# Antibody substitutions against a phage tail assembly protein

The target is a phage tail assembly protein from Pseudomonadota.

Target sequence: MVAKITKPAGADEDKKDLPAWLKPGDGFVDVVLSRALDLSGSKTTVLRVREVTVDDQLTVEEMKGSEARKEISLFANLCEVSPADIAKLPLRDYARLQASLGVFTD

Starting antibody Fv, numbered sequentially along each chain: VH: QVQLVQSGPEVKKPGTSMKISCKASGFTFTSYNIQWVRQARGQRLEWIGWINTLTGNTNYAQKFQERVTITRDMSTSTAYMELSSLRSEDTAVYYCAALNLKIRAIDYWGQGTLVTVSS VL: DIQMTQSPSSLSASVGDRVTITCRASQSIDADLNWYQQKPGRAPKLLIYAANLLDSGVPSRFSGSGSGTDFTLTISSLQPEDFATYYCQQILFGPSTFGQGTKLEIK

Co-folded model of the target and the binder:
């Protein structure tokens, strides 16, 4: 097949401004926390969330436990911190992590 | 093009359950949460709950916590909402809606499903 | 659940008027406030997200402002197609919640 393949015009969020605390990079997104937090003894102001992969989707599907615990474990893996570090985030900062899952679209 | 296509209208008796499907197409399913919102005739929008499509994690409004179950099937890009112990007050149009995670706002709405609960 | 209170519940205005609708949250929601427009018989449509960012294709006569608990939606010069019901939504906390709506009638 030699047909030209083009993506649909205006099909994604390239035209939408992101919140100031969501900072995409190459293969990751930095999530700025609402305040400095102590995560495993380190003062942390930014959590780097790596790009979610097919392996991550399969890992989540294979996990045991509640869906909330699976989500916490996913973020722990993506941010390379402990599940306990994720679990102690303020709810407003956890919501920022949830938003980061949307960054790696076409 | 982005679409959310919902299952057709239902007429139910009080005390039974209903389950609405919402099939998504034209976007990356895991970039969105699927939310469910209802609206009775002439009334306000009422948020029911949402599901994260990647993780399956859910959140429900307190009013519905004991009666609602939201699920999704990633292989078909379809979300479902089941409401049990139906009452006449549950008569409404039920919408599924795609919340764009990175802007945290609803981009797309389904066409709505009328559920009528009558004795 | 966070309570979202809109004011006024309804209003009438003329084409060309400047219209302001307010939304108050029962506790701080930062800037995680969305505005939707709903015309009769149709699903809602996103106007503004993150309190003040216009969605693609929304006319520039719409603007949003506020943070914390007090938010406004402004239409700078009302057009006939702007009659609708307007809803705010907080999205910071689960469960999310909508305001009760503001019905705007054009005279």
């Amino acid at each position: 097949m030699v047909a030209k393949i083009t993506k649909p015009a205006g099909a994604d969020e390239d035209k939408k401004d992101l919140p100031a605390w969501l900072k995409p990079g190459d293969g990751f997104v930095d999530v700025v926390l609402s305040r400095a937090l102590d995560l495993s003894g380190s003062k942390t102001t930014v959590l780097r969330v790596r790009e979610v992969t097919v392996d991550d989707q399969l890992t989540v599907e294979e996990m045991k436990g509640s869906e909330a615990r699976k989500e916490i474990s996913l973020f722990a893996n993506l941010c390379e911190v402990s599940p306990a570090d994720i679990a102690k985030l303020p709810l407003r900062d956890y919501a920022r992590l949830q938003a980061s899952l949307g960054v790696f679209t076409d | 093009q982005v679409q959310l296509v919902q299952s057709g209208p239902e007429v139910k008796k009080p005390g039974t359950s209903m389950k609405i499907s919402c099939k998504a197409s034209g976007f990356t399913f895991t970039s969105y949460n699927i939310q469910w919102v209802r609206q009775a005739r002439g009334q306000r929008l009422e948020w029911i709950g949402w599901i994260n499509t990647l993780t399956g994690n859910t959140n429900y409004a307190q009013k519905f916590q004991e009666r609602v179950t939201i699920t999704r099937d990633m292989s078909t890009s379809t979300a479902y909402m089941e409401l049990s112990s139906l009452r006449s007050e549950d008569t409404a149009v039920y919408y599924c809606a795609a919340l764009n995670l990175k802007i945290r706002a609803i981009d797309y709405w389904g066409q709505g499903t009328l559920v009528t609960v009558s004795s | 659940d966070i309570q979202m209170t809109q004011s006024p519940s309804s209003l009438s205005a003329s084409v060309g008027d400047r219209v302001t609708i307010t939304c108050r949250a029962s506790q701080s929601i930062d800037a995680d406030l969305n505005w939707y427009q709903q015309k009769p018989g149709r699903a809602p449509k996103l106007l503004i997200y993150a309190a003040n960012l216009l969605d693609s294709g929304v006319p520039s006569r719409f603007s949003g402002s506020g943070s914390g608990t007090d938010f406004t939606l402004t239409i700078s010069s009302l057009q006939p197609e702007d009659f609708a019901t307007y809803y705010c939504q907080q999205i910071l906390f689960g469960p999310s919640t909508f305001g009760q709506g503001t019905k705007l009638e054009i005279k």

All structures and binding outcomes here are computed predictions, not laboratory measurements.

## Trial 1: heavy-chain T55S

Heavy-chain T55S is classed as strongly affinity-reducing in the prediction. In the parent sequence, Thr55 of CDR-H2 hydrogen-bonds to target Glu71 and rests against it. With serine, the model cannot place the antibody reliably. Serine keeps the hydroxyl, so the missing methyl group may matter for packing or for orienting that bond.

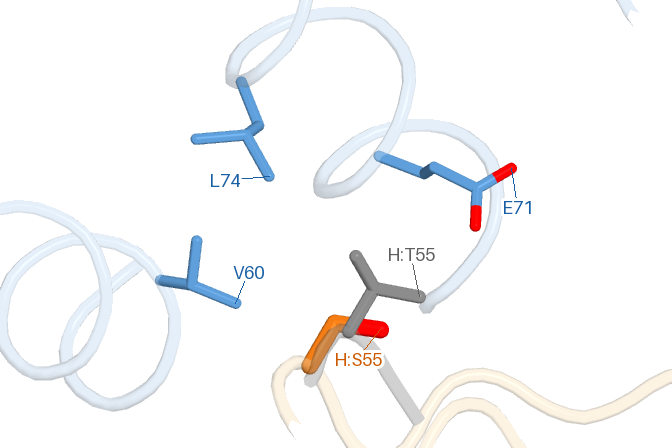
Heavy-chain T55S overlaid on the parent's pose near target Glu71 and Leu74, with the old side chain gray, the new one orange and target residues blue. These views use one predicted model apiece and draw its polar contacts as dashes; the text follows the consensus of the predictions, so the two can differ.

## Trial 2: heavy-chain N100L

When heavy-chain N100L is applied, predicted binding weakens sharply. Asn100 in CDR-H3 only grazes target Glu13, and the leucine variant has no dependable pose. So light a contact hardly explains the loss; the polar amide may help shape the loop.

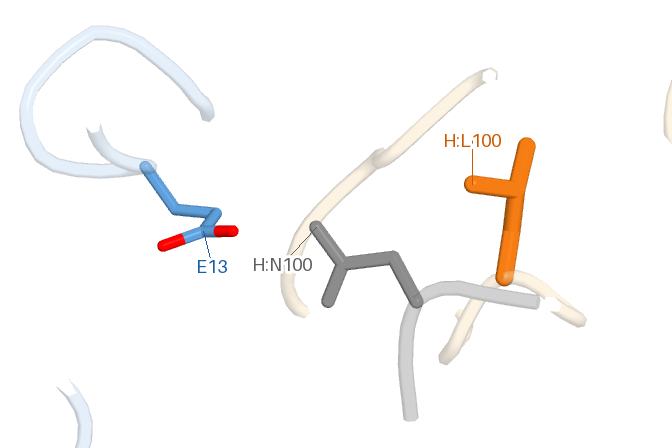
Heavy-chain N100L overlaid on the parent's pose beside target Glu13.

## Trial 3: heavy-chain S31D

Honestly, heavy-chain S31D looks like a big step backward in the model. Ser31 of CDR-H1 lies against target Thr105, while aspartate leaves the docking uncertain. A negative charge may be unwelcome so near the target's acidic end at Asp106.

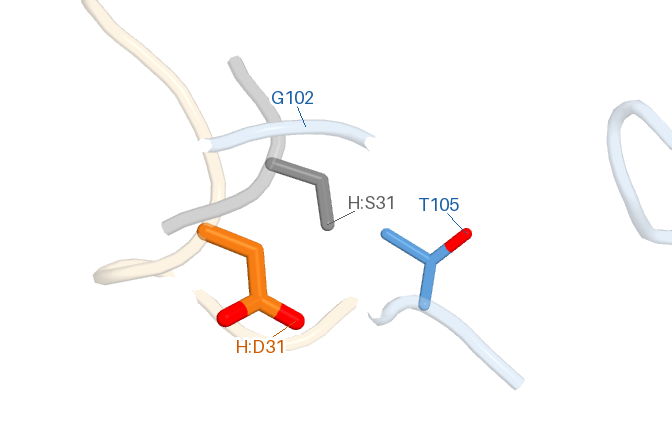
Heavy-chain S31D overlaid on the parent's pose near target Gly102 and Thr105.

## Trial 4: heavy-chain N52K

The short version for heavy-chain N52K: much worse predicted binding. Asn52 of CDR-H2 brushes target Glu71 and Leu101. Lysine could in principle pair with the glutamate, but no convincing complex emerges. Its long, charged side chain may fit poorly beside the target's leucine.

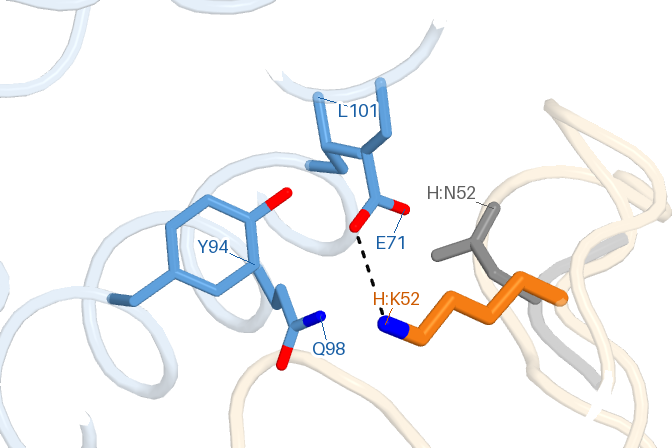
Heavy-chain N52K with target Glu71, Tyr94, Gln98 and Leu101.

## Trial 5: heavy-chain N52I

Heavy-chain N52I falls in the affinity-enhancing class, as modelled. Isoleucine keeps the light contacts with target Glu71 and Leu101 and just reaches Gln98. The contacts change little, but a compact, nonpolar side chain plausibly suits this partly hydrophobic spot better than asparagine or lysine. Ile52 joins the parent sequence.

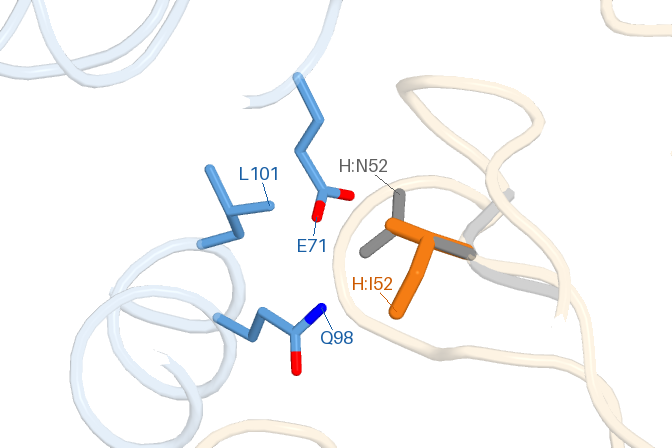
Heavy-chain N52I with target Glu71, Gln98 and Leu101.

## Trial 6: light-chain F93Y

With light-chain F93Y, the hold on the target is expected to weaken. In the current parent, Phe93 of CDR-L3 skims target Arg92, whereas tyrosine settles against Leu91. Closer contact brings no benefit, perhaps because the added hydroxyl is poorly accommodated near a hydrophobic side chain. Phe93 stays.

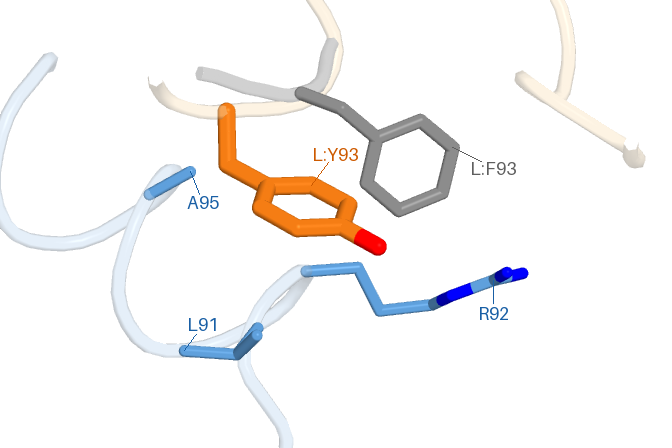
Light-chain F93Y with target Leu91, Arg92 and Ala95.

## Trial 7: heavy-chain S31K

Heavy-chain S31K honestly looks like a wash in the prediction. Ser31 now makes only glancing contact with target Leu101, Gly102 and Thr105. Lysine leans on Gly102, and heavy-chain Thr28 gains a hydrogen bond to target Asp106. The site seems to tolerate positive charge better than negative, but the parent sequence is unchanged.

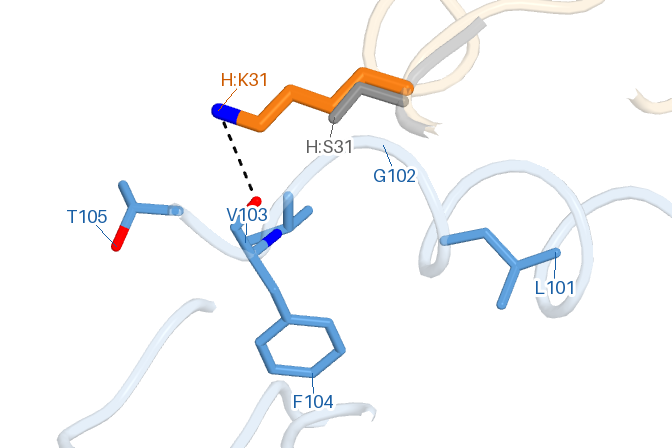
Heavy-chain S31K beside the target stretch from Leu101 to Thr105.

## Trial 8: heavy-chain S31K and D107E, light-chain I91V

In short, heavy-chain S31K and D107E with light-chain I91V give better predicted binding. Lys31 lies against target Gly102 and Thr105, which serine only brushed. In CDR-H3, Glu107 preserves the aspartate's salt bridge to target Lys16 with a longer side chain. Light-chain position 91 in CDR-L3 has no steady target contact before or after, though nearby Phe93 gains packing against target Arg92.

Since S31K alone made little difference, the other substitutions or the combination probably matter, but their shares cannot be separated. All three are carried forward.

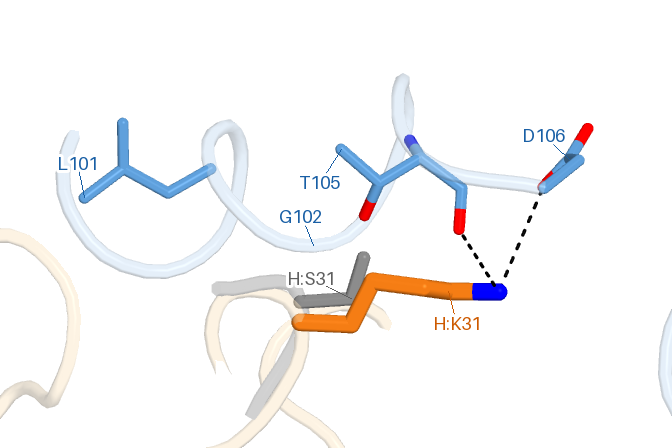
Heavy-chain S31K with target Leu101, Gly102, Thr105 and Asp106.

## Trial 9: heavy-chain L54F and R104K, light-chain D30Y

The mutant combining heavy-chain L54F and R104K with light-chain D30Y is predicted to be strongly affinity-reducing. Heavy-chain Leu54 in CDR-H2 nestles against target Val52, Gln57 and Leu101; phenylalanine keeps Val52 and Gln57 but trades Leu101 for Leu74. In CDR-H3, Lys104 contacts target Trp21 and Ala99 as arginine did.

In CDR-L1, Tyr30 replaces the aspartate's salt bridge to target Arg92 with a hydrogen bond and packing. The lost charge pair and the bulkier residue at 54 are both plausible causes, and neither is isolated.

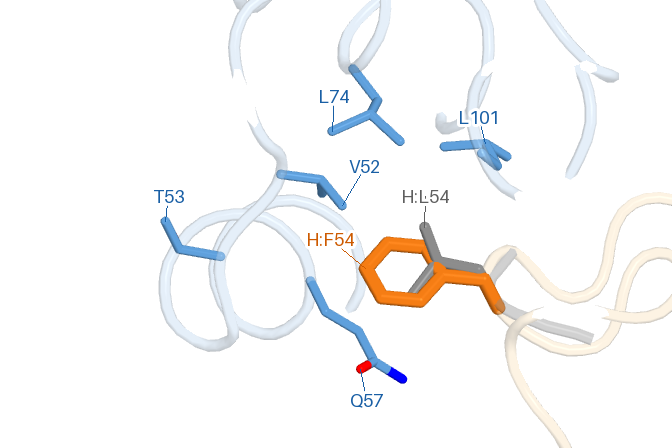
Heavy-chain L54F with target Val52, Gln57, Leu74 and Leu101.

## Trial 10: heavy-chain T55R and N57H, light-chain F93W

When heavy-chain T55R and N57H are applied with light-chain F93W, binding should weaken greatly, according to the model. In the parent sequence, heavy-chain Thr55 and Asn57 both hydrogen-bond to target Glu71, and Asn57 also lies along Glu67 and Ala68. Light-chain Phe93 rests on target Leu91 and Arg92.

The variant cannot be docked with confidence. Every replacement is larger, and disturbing both CDR-H2 partners of Glu71 may be costly, though no single substitution can be blamed.

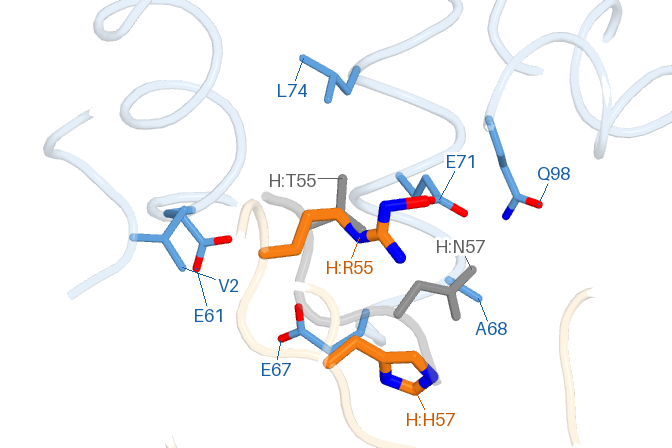
Heavy-chain T55R and N57H with target Glu67, Ala68, Glu71 and Leu74.

## Trial 11: heavy-chain L101P

Frankly, heavy-chain L101P looks like a major setback for predicted binding. This CDR-H3 leucine sits against target Ala99 and the target's own Leu101. Proline yields no trustworthy pose. It has less hydrophobic reach and constrains the backbone, either of which could spoil the fit against the target helix.

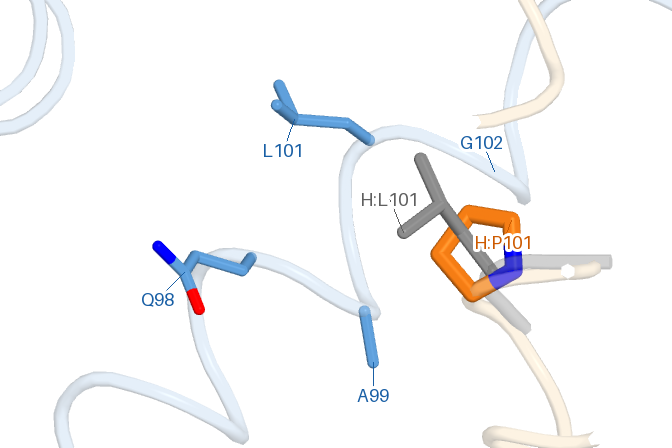
Heavy-chain L101P overlaid on the parent's pose near target Gln98, Ala99, Leu101 and Gly102.

## Trial 12: heavy-chain K102Y, light-chain L53D and S56N

The short version for heavy-chain K102Y with light-chain L53D and S56N: far worse modelled binding. Heavy-chain Lys102 in CDR-H3 runs along target Leu18, Gly102 and Val103. In CDR-L2, Leu53 and Ser56 just graze target Asp17 and Lys16, respectively.

The variant's placement is unresolved. A rigid ring may not fit where flexible lysine does, and light-chain Asp53 could repel target Asp17, but these effects cannot be told apart.

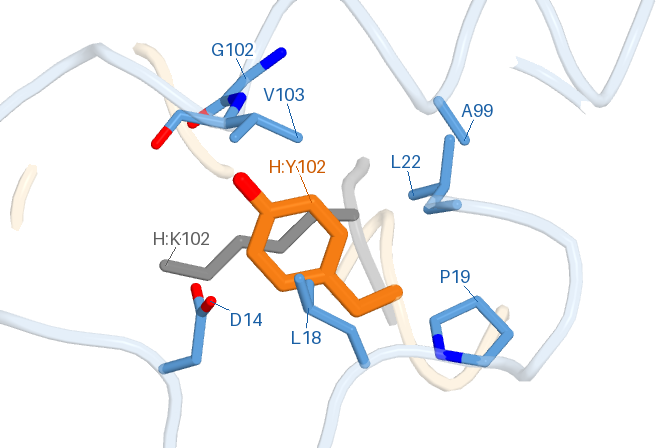
Heavy-chain K102Y with target Asp14, Leu18, Gly102 and Val103.

## Trial 13: heavy-chain N33S

Heavy-chain N33S earns a computed classification of affinity-enhancing. Neither asparagine nor serine at this CDR-H1 position touches the target consistently, so direct contacts do not explain the gain. The smaller residue may give neighboring loops room to settle. Ser33 enters the parent sequence.

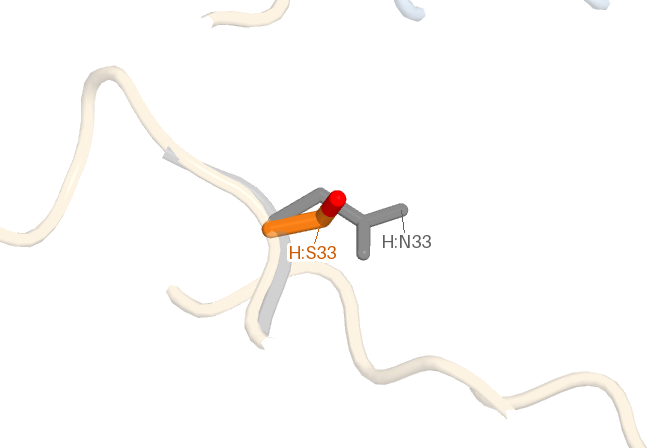
Heavy-chain N33S, with no target residue close enough to be drawn.

## Trial 14: light-chain F93G

Under light-chain F93G, predicted binding persists about unchanged. The ring's packing against target Leu91 and Arg92 gives way to a faint contact with Ala95. Meanwhile, light-chain Asp30 gains a salt bridge to target Arg96, and light-chain Tyr49 gains packing against target Asp17. These may offset the missing ring, which appears dispensable. The parent sequence keeps Phe93.

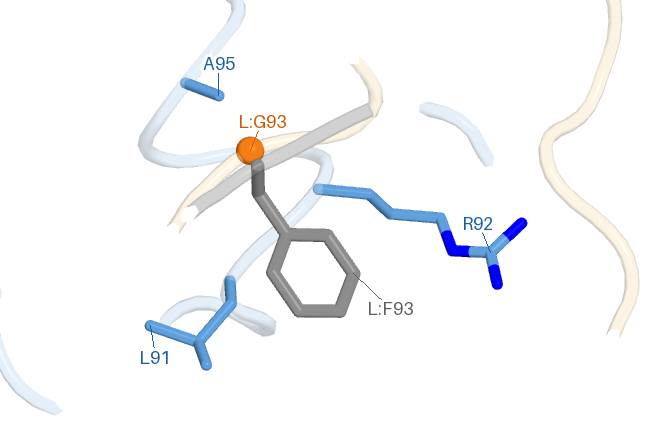
Light-chain F93G with target Leu91, Arg92 and Ala95.

## Trial 15: heavy-chain K102H and Y108F, light-chain L92W

Honestly, heavy-chain K102H and Y108F with light-chain L92W look like a long step backward in the prediction. In this parent, heavy-chain Lys102 also forms a salt bridge with target Asp14. Histidine retains the packing against target Leu18, Gly102 and Val103 and hydrogen-bonds to the Gly102 backbone, but loses the bridge.

Heavy-chain position 108 has no steady target contact either way. Light-chain Leu92 brushes target Arg92 and Ala95, and tryptophan only Arg92. The lost charge pair is a reasonable suspect, though it is not tested alone.

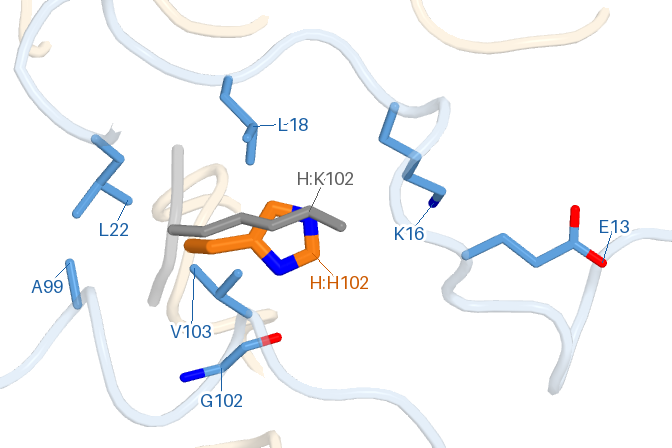
Heavy-chain K102H with target Leu18, Ala99, Gly102 and Val103.

## Trial 16: heavy-chain L101V

In brief, heavy-chain L101V means much poorer predicted binding. Valine still meets target Ala99 but no longer reaches target Leu101. Heavy-chain Lys31 also loses its packing against target Gly102, while heavy-chain Ile52 gains packing against target Gln98. Together with the proline result, this suggests the position needs leucine's length as well as its hydrophobicity.

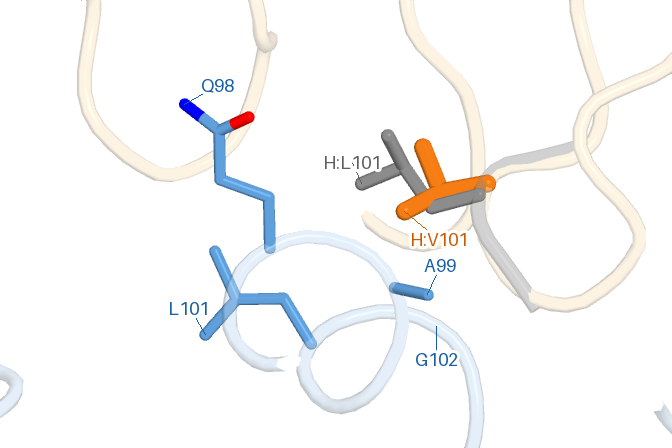
Heavy-chain L101V with target Gln98, Ala99, Leu101 and Gly102.

## Trial 17: heavy-chain L54H

Heavy-chain L54H is classed by the model as affinity-reducing. Histidine exchanges leucine's packing against target Val52, Gln57 and Leu101 for a hydrogen bond to Gln57. Heavy-chain Ile52 gains packing against target Gln98, but heavy-chain Lys102 loses it with target Val103, as does light-chain Phe93 with target Arg92. The polar bond apparently cannot make up for leucine's fit in this largely hydrophobic patch.

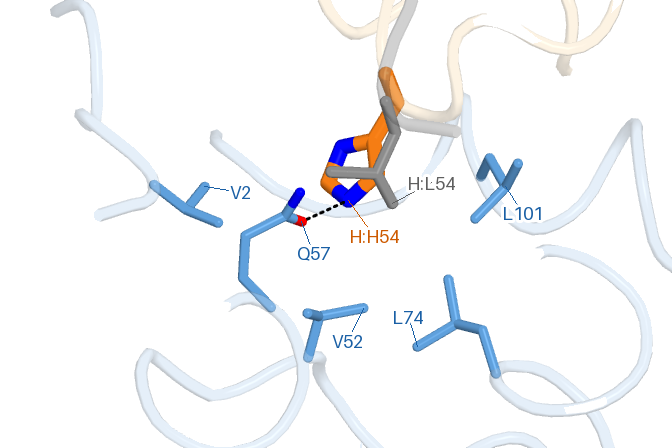
Heavy-chain L54H with target Val52, Gln57, Leu74 and Leu101.

## The final design

The best design comes from trial 13 and carries heavy-chain S31K, N33S, N52I and D107E, plus light-chain I91V. It is predicted to bind far better than the starting antibody, with a confidently modelled interface.

Final sequence: VH: QVQLVQSGPEVKKPGTSMKISCKASGFTFTKYSIQWVRQARGQRLEWIGWIITLTGNTNYAQKFQERVTITRDMSTSTAYMELSSLRSEDTAVYYCAALNLKIRAIEYWGQGTLVTVSS VL: DIQMTQSPSSLSASVGDRVTITCRASQSIDADLNWYQQKPGRAPKLLIYAANLLDSGVPSRFSGSGSGTDFTLTISSLQPEDFATYYCQQVLFGPSTFGQGTKLEIK

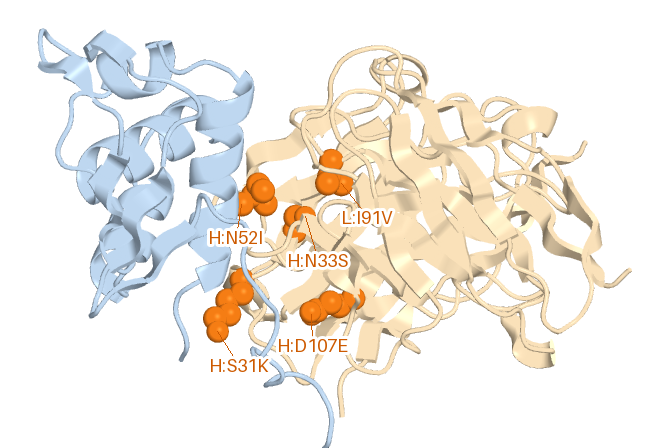
The final complex, with the target pale blue, the antibody pale orange and the side chains that differ from the start as orange spheres.

## What this target wants from a binder

The predictions favor leucines at heavy-chain 54 and 101, which both meet target Leu101 and also cover Val52 and Ala99, respectively. Beside them, they favor the compact polar residues heavy-chain Thr55 and Asn57, hydrogen-bonded to target Glu71. Isoleucine is preferred at heavy-chain 52, serine at 33 and asparagine at 100, although all three make little or no direct contact.

The best model also matches the target's charges. Heavy-chain Lys31 and Lys102 pair with target Asp14 while lying against the target's C-terminal stretch. Heavy-chain Glu107 and light-chain Asp55 pair with target Lys16, and light-chain Asp30 with target Arg92. Heavy-chain Arg104 rests on target Trp21. Most of these roles are inferred from the structure or from combined substitutions.

In the heavy chain, the predictions argue against aspartate at 31, lysine at 52, histidine at 54, serine at 55, leucine at 100, and valine or proline at 101. Rings at heavy-chain 102 appear only in combinations that fare badly. Light-chain 93 tolerates losing its ring but does worse with tyrosine. Above all, the predictions favor keeping the exact side-chain shapes at heavy-chain 55 and 101, where even removing one carbon is costly.